# A helical minibinder against a Lachnospiraceae CDI immunity protein

Our target was a CDI immunity protein domain-containing protein from Lachnospiraceae, possibly just one domain of it: MNDFKLNENDLIEREHLPIMLIMNMVSEERFLSVLEALSDGHGFGEECGACTLPDDLDDFDRANGESLDGAEFGLYSGEAVVIDYKTLYFYLKIICDRYLKENVIQSDIVIAYLEKFRSRFLI

We began with this 64-residue minibinder: VERVRRQFRSVRPSNPLEDLAALVELAVYLLRYGGPSPDEAAEIIRIVRRAERMIRLYERSHPQ

The binder laid its third helix across target strands rich in small residues, including Gly43, Gly45, Ala50 and Gly74. Around them stood the target's Tyr76, Phe60 and Arg30, and acidic residues such as Asp56, Asp58, Asp61, Glu66 and Glu72. Every structure and binding outcome here was computed, and none was measured.

Each step made a few changes to the current lead, the best design up to that point. Changed residues always belong to the binder.

## The binder's tail and the Tyr76 patch

Our first step changed Pro16 to Lys, Arg46 to His and His62 to Trp. Pro16, in the second helix, had grazed the target's Glu46, Glu47 and Tyr76, while Arg46, in the third, had brushed Glu66. His62, in the tail, had hydrogen-bonded to the target's Arg30 and rested against both it and Glu46.

The prediction came out about level, so we kept the starting design. Lys16 found no lasting partner, His46 hydrogen-bonded to Glu66, and Trp62 kept only the packing against Arg30. The binder's Phe8, Arg9 and Val11 settled against Tyr76 and Ser77, while its residues 49 to 51 lost some contacts. Gains and losses may have cancelled.

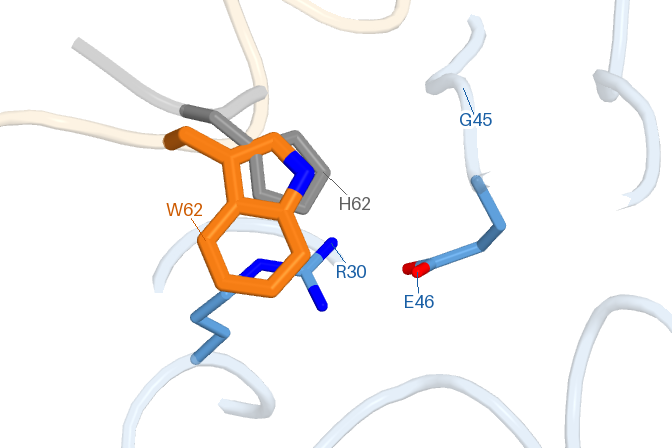
His62 to Trp beside the target's Arg30, Gly45 and Glu46, with the old side chain gray, the new one orange and target residues blue. Here and below, any dashes link polar atoms that lie close in one sampled model; the text counts only contacts that most of the models share.

Step two paired Ala22 to Glu with Met54 to Trp. Ala22, in the second helix, had no regular contact with the target. Met54, in the third, had lain against the target's Ala50, Gly74, Leu75 and Tyr76.

This pair came out behind in the prediction and was dropped. The variant had no reliable docked position, so there were no new contacts to explain the loss or assign it to either change.

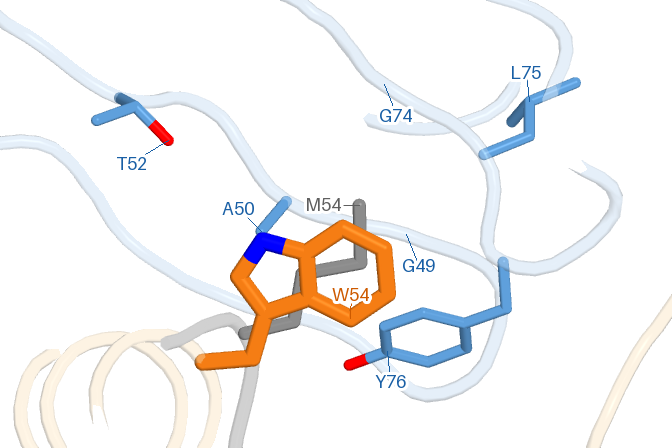
Met54 to Trp among the target's Ala50, Gly74, Leu75 and Tyr76.

## The third helix across the target's strands

Next came Arg50 to Tyr and Arg60 to Asn. Arg50 had formed a salt bridge with the target's Glu72 and a hydrogen bond to the Gly78 backbone. Arg60 had leaned on His42, bonded to the Gly43 backbone and paired with Asp56.

The prediction put the variant behind the current lead, with its placement uncertain. Tyrosine and asparagine can both form hydrogen bonds, but neither supplies the positive charge that probably suited this acidic surface.

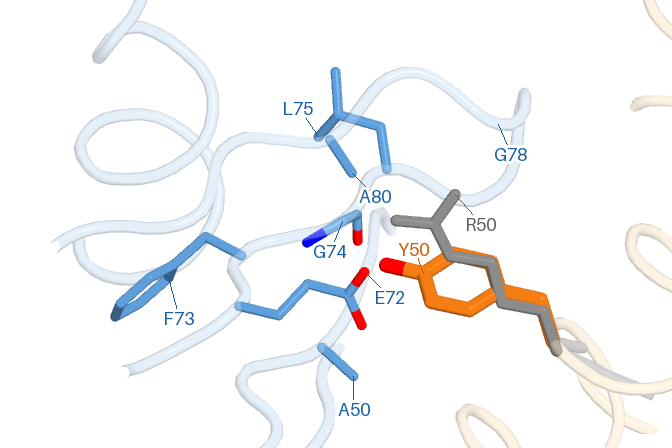
Arg50 to Tyr near the target's Glu72, Gly74 and Gly78.

Step four changed Ser61 to Phe and His62 to Gln. Ser61, at the end of the third helix, had hydrogen-bonded to the backbone of the target's Gly45, and His62 had engaged Arg30 and Glu46.

Here the design fell behind in the prediction, and no dependable complex emerged. Phenylalanine lacks serine's hydroxyl and needs much more room. Since position 62 had already accepted tryptophan in one combination, position 61 seemed the likelier cause, though it was not tested alone.

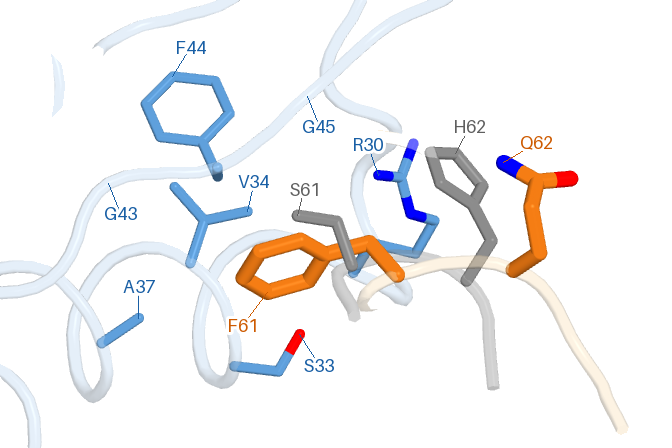
Ser61 to Phe and His62 to Gln near the target's Arg30, Phe44 and Gly45.

We then tried Arg9 to Met with Tyr58 to Trp. Arg9, in the first helix, had only skimmed the target's Ser77, whereas Tyr58 had stretched along Gly45, Glu46 and Glu47.

Behind the current lead was where the prediction placed this pair, without settling how it docked. Perhaps tyrosine's single ring fitted that stretch more closely, although the lost charge at position 9 could also have mattered.

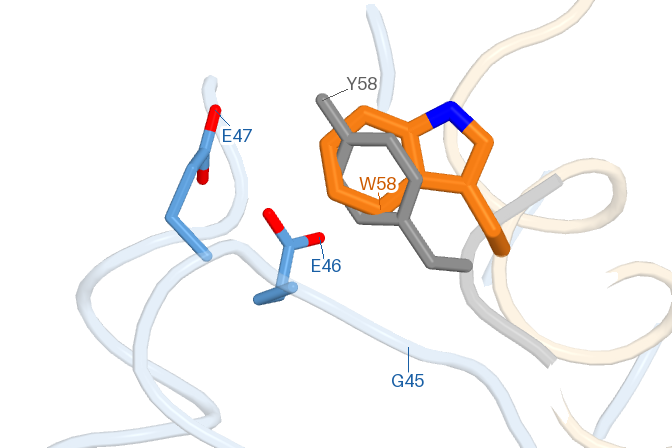
Tyr58 to Trp alongside the target's Gly45, Glu46 and Glu47.

Step six combined Arg49 to Ala, Arg50 to Gln and Leu57 to Phe. Arg49 had rested on the target's Phe60 and Asn64, and Arg50 had paired with Glu72. The binder's Leu57 had nestled among Phe44, Ala50, Thr52 and Asp56.

The combination came out behind in the prediction, with no trustworthy binding arrangement. It removed two positive charges and put a rigid ring where leucine had fitted, and either could have hurt.

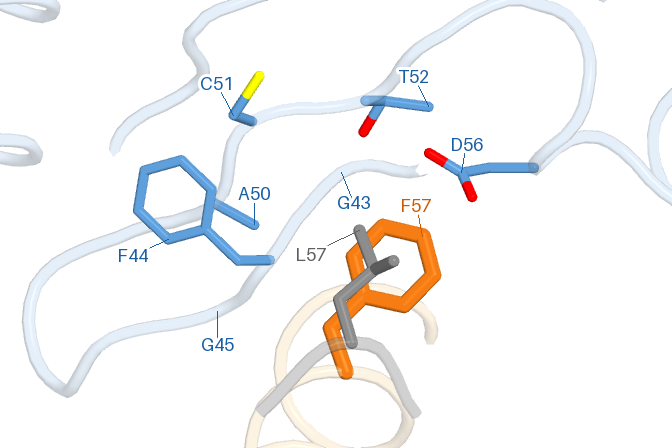
Leu57 to Phe among the target's Phe44, Ala50, Thr52 and Asp56.

In step seven we changed Ala51 to Pro, Leu57 to Glu and Arg60 to Phe. Ala51 had touched the target's Tyr76, Leu57 had sat by Phe44 and Ala50, and Arg60 had reached His42, Gly43 and Asp56.

In the prediction this variant trailed the current lead, and its position was unresolved. There were several plausible reasons: proline disrupts helices, glutamate brought negative charge near the target's Asp56, and phenylalanine could not reproduce arginine's polar bonds.

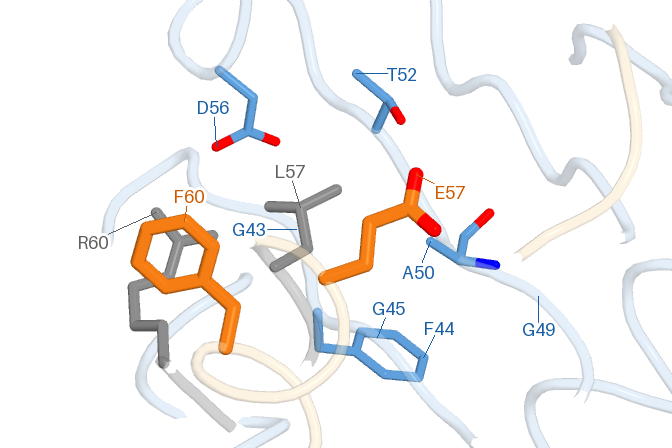
Leu57 to Glu and Arg60 to Phe, overlaid on the current lead's pose, near the target's Gly43, Phe44 and Asp56.

Step eight took Arg50 to Gly together with Leu57 to Glu. These residues had supplied the salt bridge to the target's Glu72 and the packing around Phe44 and Ala50, respectively.

The pair finished behind in the prediction and could not be placed with confidence. Glycine tends to loosen a helix, and both changes shifted the binder's charge toward negative, probably a poor match for this site.

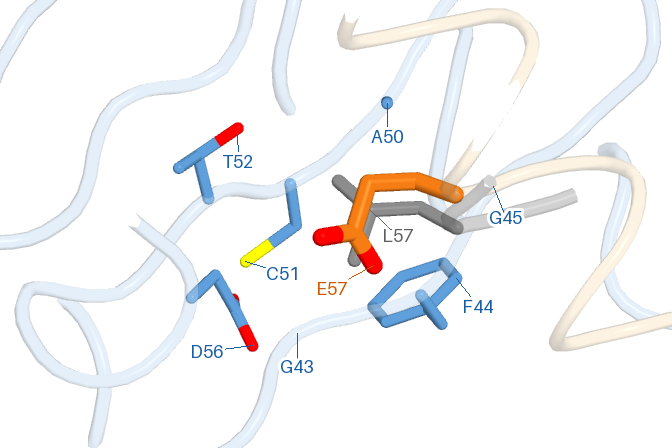
Leu57 to Glu beside the target's Phe44, Ala50, Thr52 and Asp56.

## The acidic rim and the patch beside Gly74

Step nine changed Arg46 to Glu, Arg49 to Gln and Arg53 to Gln. Arg46 had lightly touched the target's Glu66, and Arg49 had lain on Phe60 and Asn64. Arg53 had packed against the target's Leu57 while forming salt bridges with Asp61 and Glu72.

The prediction left this design behind too, with no convincing docked structure. Glutamine is long and polar but cannot make a salt bridge, so the shared loss of positive charge was a likely cause.

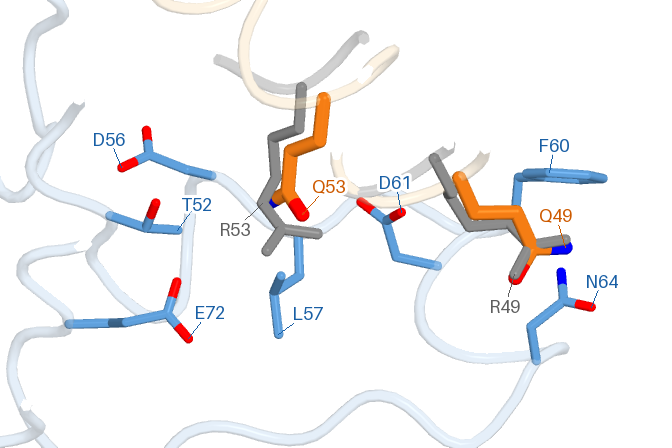
Arg53 to Gln and Arg49 to Gln, overlaid on the current lead's pose, facing the target's Phe60, Asp61, Asn64 and Glu72.

For step ten the changes were Leu20 to Phe, Met54 to Trp and Glu59 to Gln. Neither Leu20, in the second helix, nor Glu59, in the third, had held a contact with the target. Met54 had covered the patch from Ala50 to Tyr76.

This design came out ahead in the prediction and became the current lead, with all three changes carried forward. Trp54 kept methionine's partners and added the target's Gly49, while Phe20 and Gln59 stayed clear of the target. The binder's Ile45 now met Phe60, Arg46 bonded to the Asn64 backbone, and Arg49 paired with Asp58. In exchange, Arg49 gave up its packing on Asn64, Arg50 its bond to Gly78, and Ala51 its contact with Tyr76.

Glycines leave a flat surface that a broad ring can cover, which may have favored tryptophan. Yet the same change had been part of the setback in step two, so its companions evidently mattered.

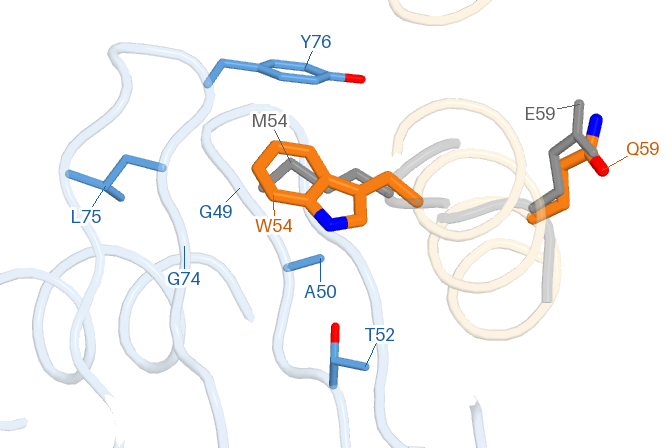
Met54 to Trp and Glu59 to Gln, shown with the target's Gly49, Ala50, Gly74, Leu75 and Tyr76.

## Along the third helix, from Asp39 to the tail

Step eleven changed Asp39 to Glu and Glu52 to Tyr, both in the third helix and neither in sustained contact with the target.

The variant slipped behind the current lead in the prediction and was set aside. The new side chains made no stable contacts either. The binder's Leu57 gained packing against the target's Asp56, and Arg46 lost its bond to Asn64, but these shifts did not clearly explain the result.

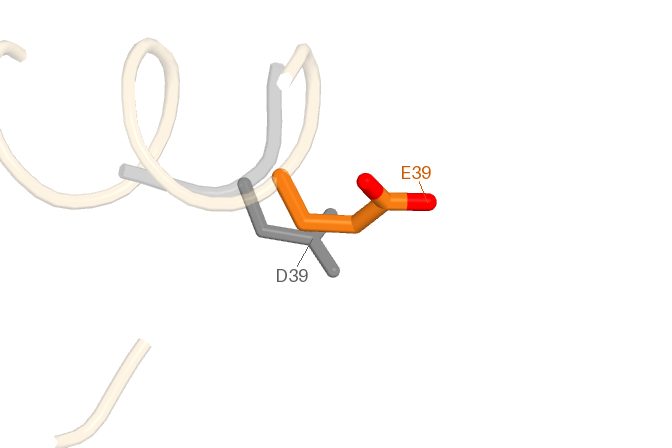
Asp39 to Glu, with no target residue near enough to be drawn.

Then came Arg49 to Met, Arg53 to His and Leu57 to Ala. In the current lead, Arg49 had paired with the target's Asp58 and Asp61 and rested on Phe60. Arg53 had paired with Asp61 and Glu66. Leu57 had packed against Gly43 and Phe44, its backbone hydrogen-bonded to that of Gly45.

The prediction put this variant far behind, with no credible placement. Methionine and a mostly neutral histidine would give up the salt bridges, and alanine would probably leave a gap beside Phe44.

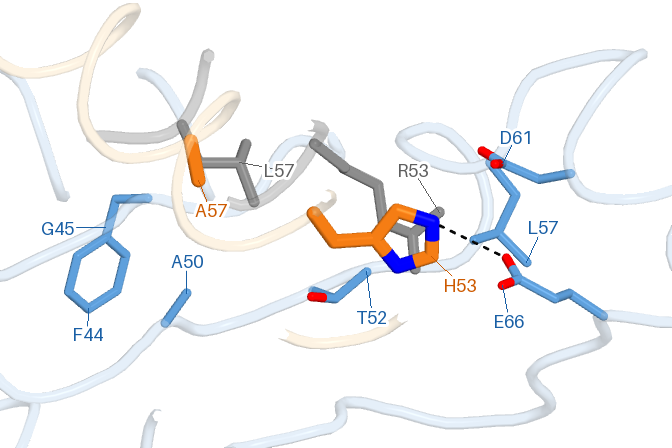
Arg53 to His and Leu57 to Ala near the target's Phe44, Gly45, Asp61 and Glu66.

Step thirteen combined Arg49 to Leu, Tyr58 to Leu and Arg60 to Tyr. Arg49 had reached the target's Asp58, Phe60 and Asp61, Tyr58 had lain along Gly45 to Glu47, and Arg60 had touched His42 and the Gly43 backbone.

By a wide margin, the design came out behind in the prediction, its docking left in doubt. Losing charge and losing the flat ring at position 58 were both reasonable explanations.

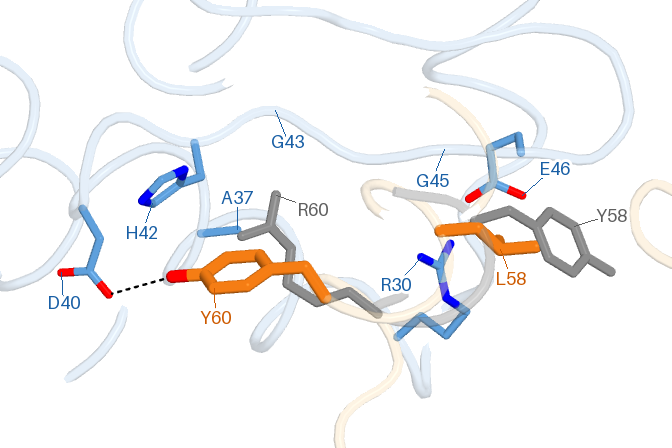
Arg60 to Tyr and Tyr58 to Leu near the target's His42, Gly43, Gly45 and Glu46.

## The binder's loops and the neighborhood of Tyr76

Step fourteen changed Arg12 to Val, Trp54 to Glu and His62 to Lys. Arg12, in the first loop, had grazed the target's Tyr76, Ser77 and Gly78. Trp54 had covered the patch around Gly49 and Gly74, and His62 had hydrogen-bonded to Arg30 and Glu46.

This one landed far behind in the prediction, and no well-defined complex formed. Glutamate probably suited the largely nonpolar patch poorly, and lysine may have been repelled by Arg30.

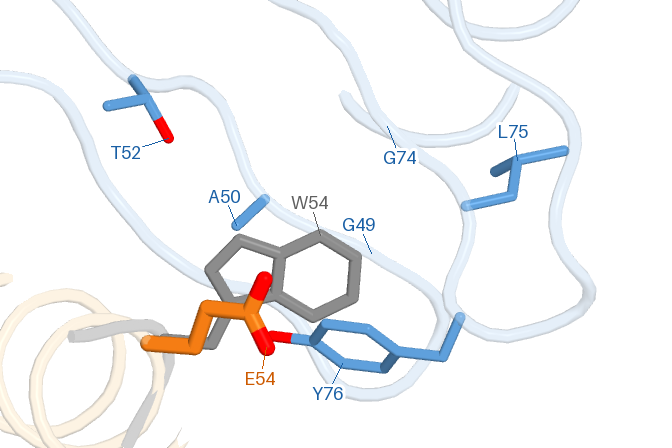
Trp54 to Glu among the target's Gly49, Ala50, Gly74, Leu75 and Tyr76.

We next tried Arg12 to His with Leu57 to Val. Arg12 had made only glancing contact around the target's Tyr76, while Leu57 had sat against Gly43, Phe44 and Gly45.

The predicted result was far behind the current lead, again without a secure docked position. Valine is shorter than leucine and less comfortable in a helix, which may have spoiled the fit, but the change at position 12 could have contributed.

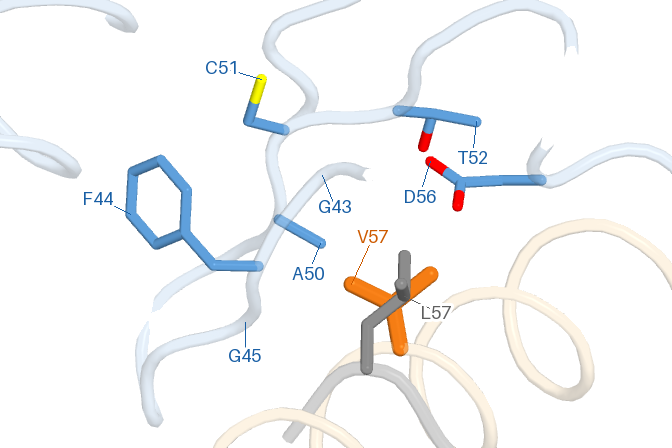
Leu57 to Val beside the target's Gly43, Phe44 and Gly45.

Step sixteen paired Pro16 to Ala with Ala22 to Glu, both in the second helix. Pro16 had rested against the target's Tyr76, and Ala22 had no persistent partner on the target.

The design came out far ahead in the prediction, and both changes were kept. Neither new residue held a target contact. Instead, the binder's Phe8 and Val11 packed against Tyr76, and Arg9 against Ser77.

Replacing proline may have let the first helix and loop settle onto the target. However, the same contacts had appeared with Lys16 in step one without a net gain, so they were not a full explanation. Glu22 and Trp54, behind as a pair in step two, now sat together in the current lead.

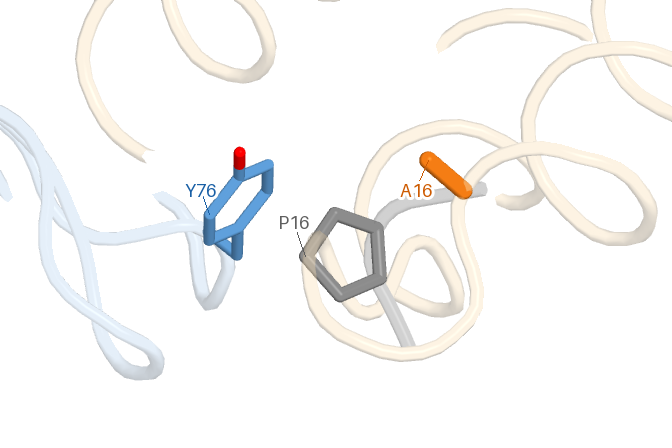
Pro16 to Ala next to the target's Tyr76.

## The whole interface

That design was the best overall, far ahead of the start in the prediction and with a confidently modelled interface: VERVRRQFRSVRPSNALEDFAELVELAVYLLRYGGPSPDEAAEIIRIVRRAERWIRLYQRSHPQ

It carried Pro16 to Ala, Leu20 to Phe, Ala22 to Glu, Met54 to Trp and Glu59 to Gln. Of these, only Trp54 steadily touched the target, now also hydrogen-bonding to Thr52.

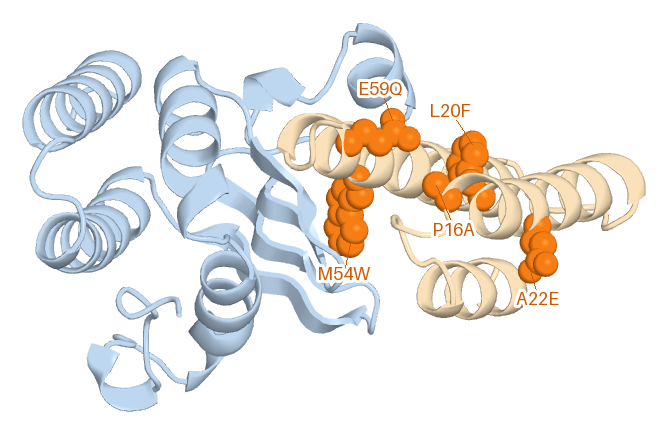
The final complex, with the target pale blue, the binder pale orange and the side chains that differ from the start as orange spheres.

Because changes always came in groups, the lessons for single positions remained inferences. The predictions favored arginines at binder positions 49, 50 and 53, facing the target's Asp58, Asp61 and Glu66. Over the small strand residues they favored a broad aromatic ring at 54, leucine at 57 and tyrosine at 58. At the edges they favored a small hydrogen-bonding serine at 61, histidine at 62 beside Arg30 and Glu46, and nonpolar residues at 8, 11 and 13 against Tyr76, with alanine at 16.

They disfavored combinations that stripped arginines from the third helix, including Arg60, put acids at 54 or 57, or altered the size of the side chains at 57, 58 or 61. Overall, the predictions favored a positively charged helix with a closely fitted nonpolar face.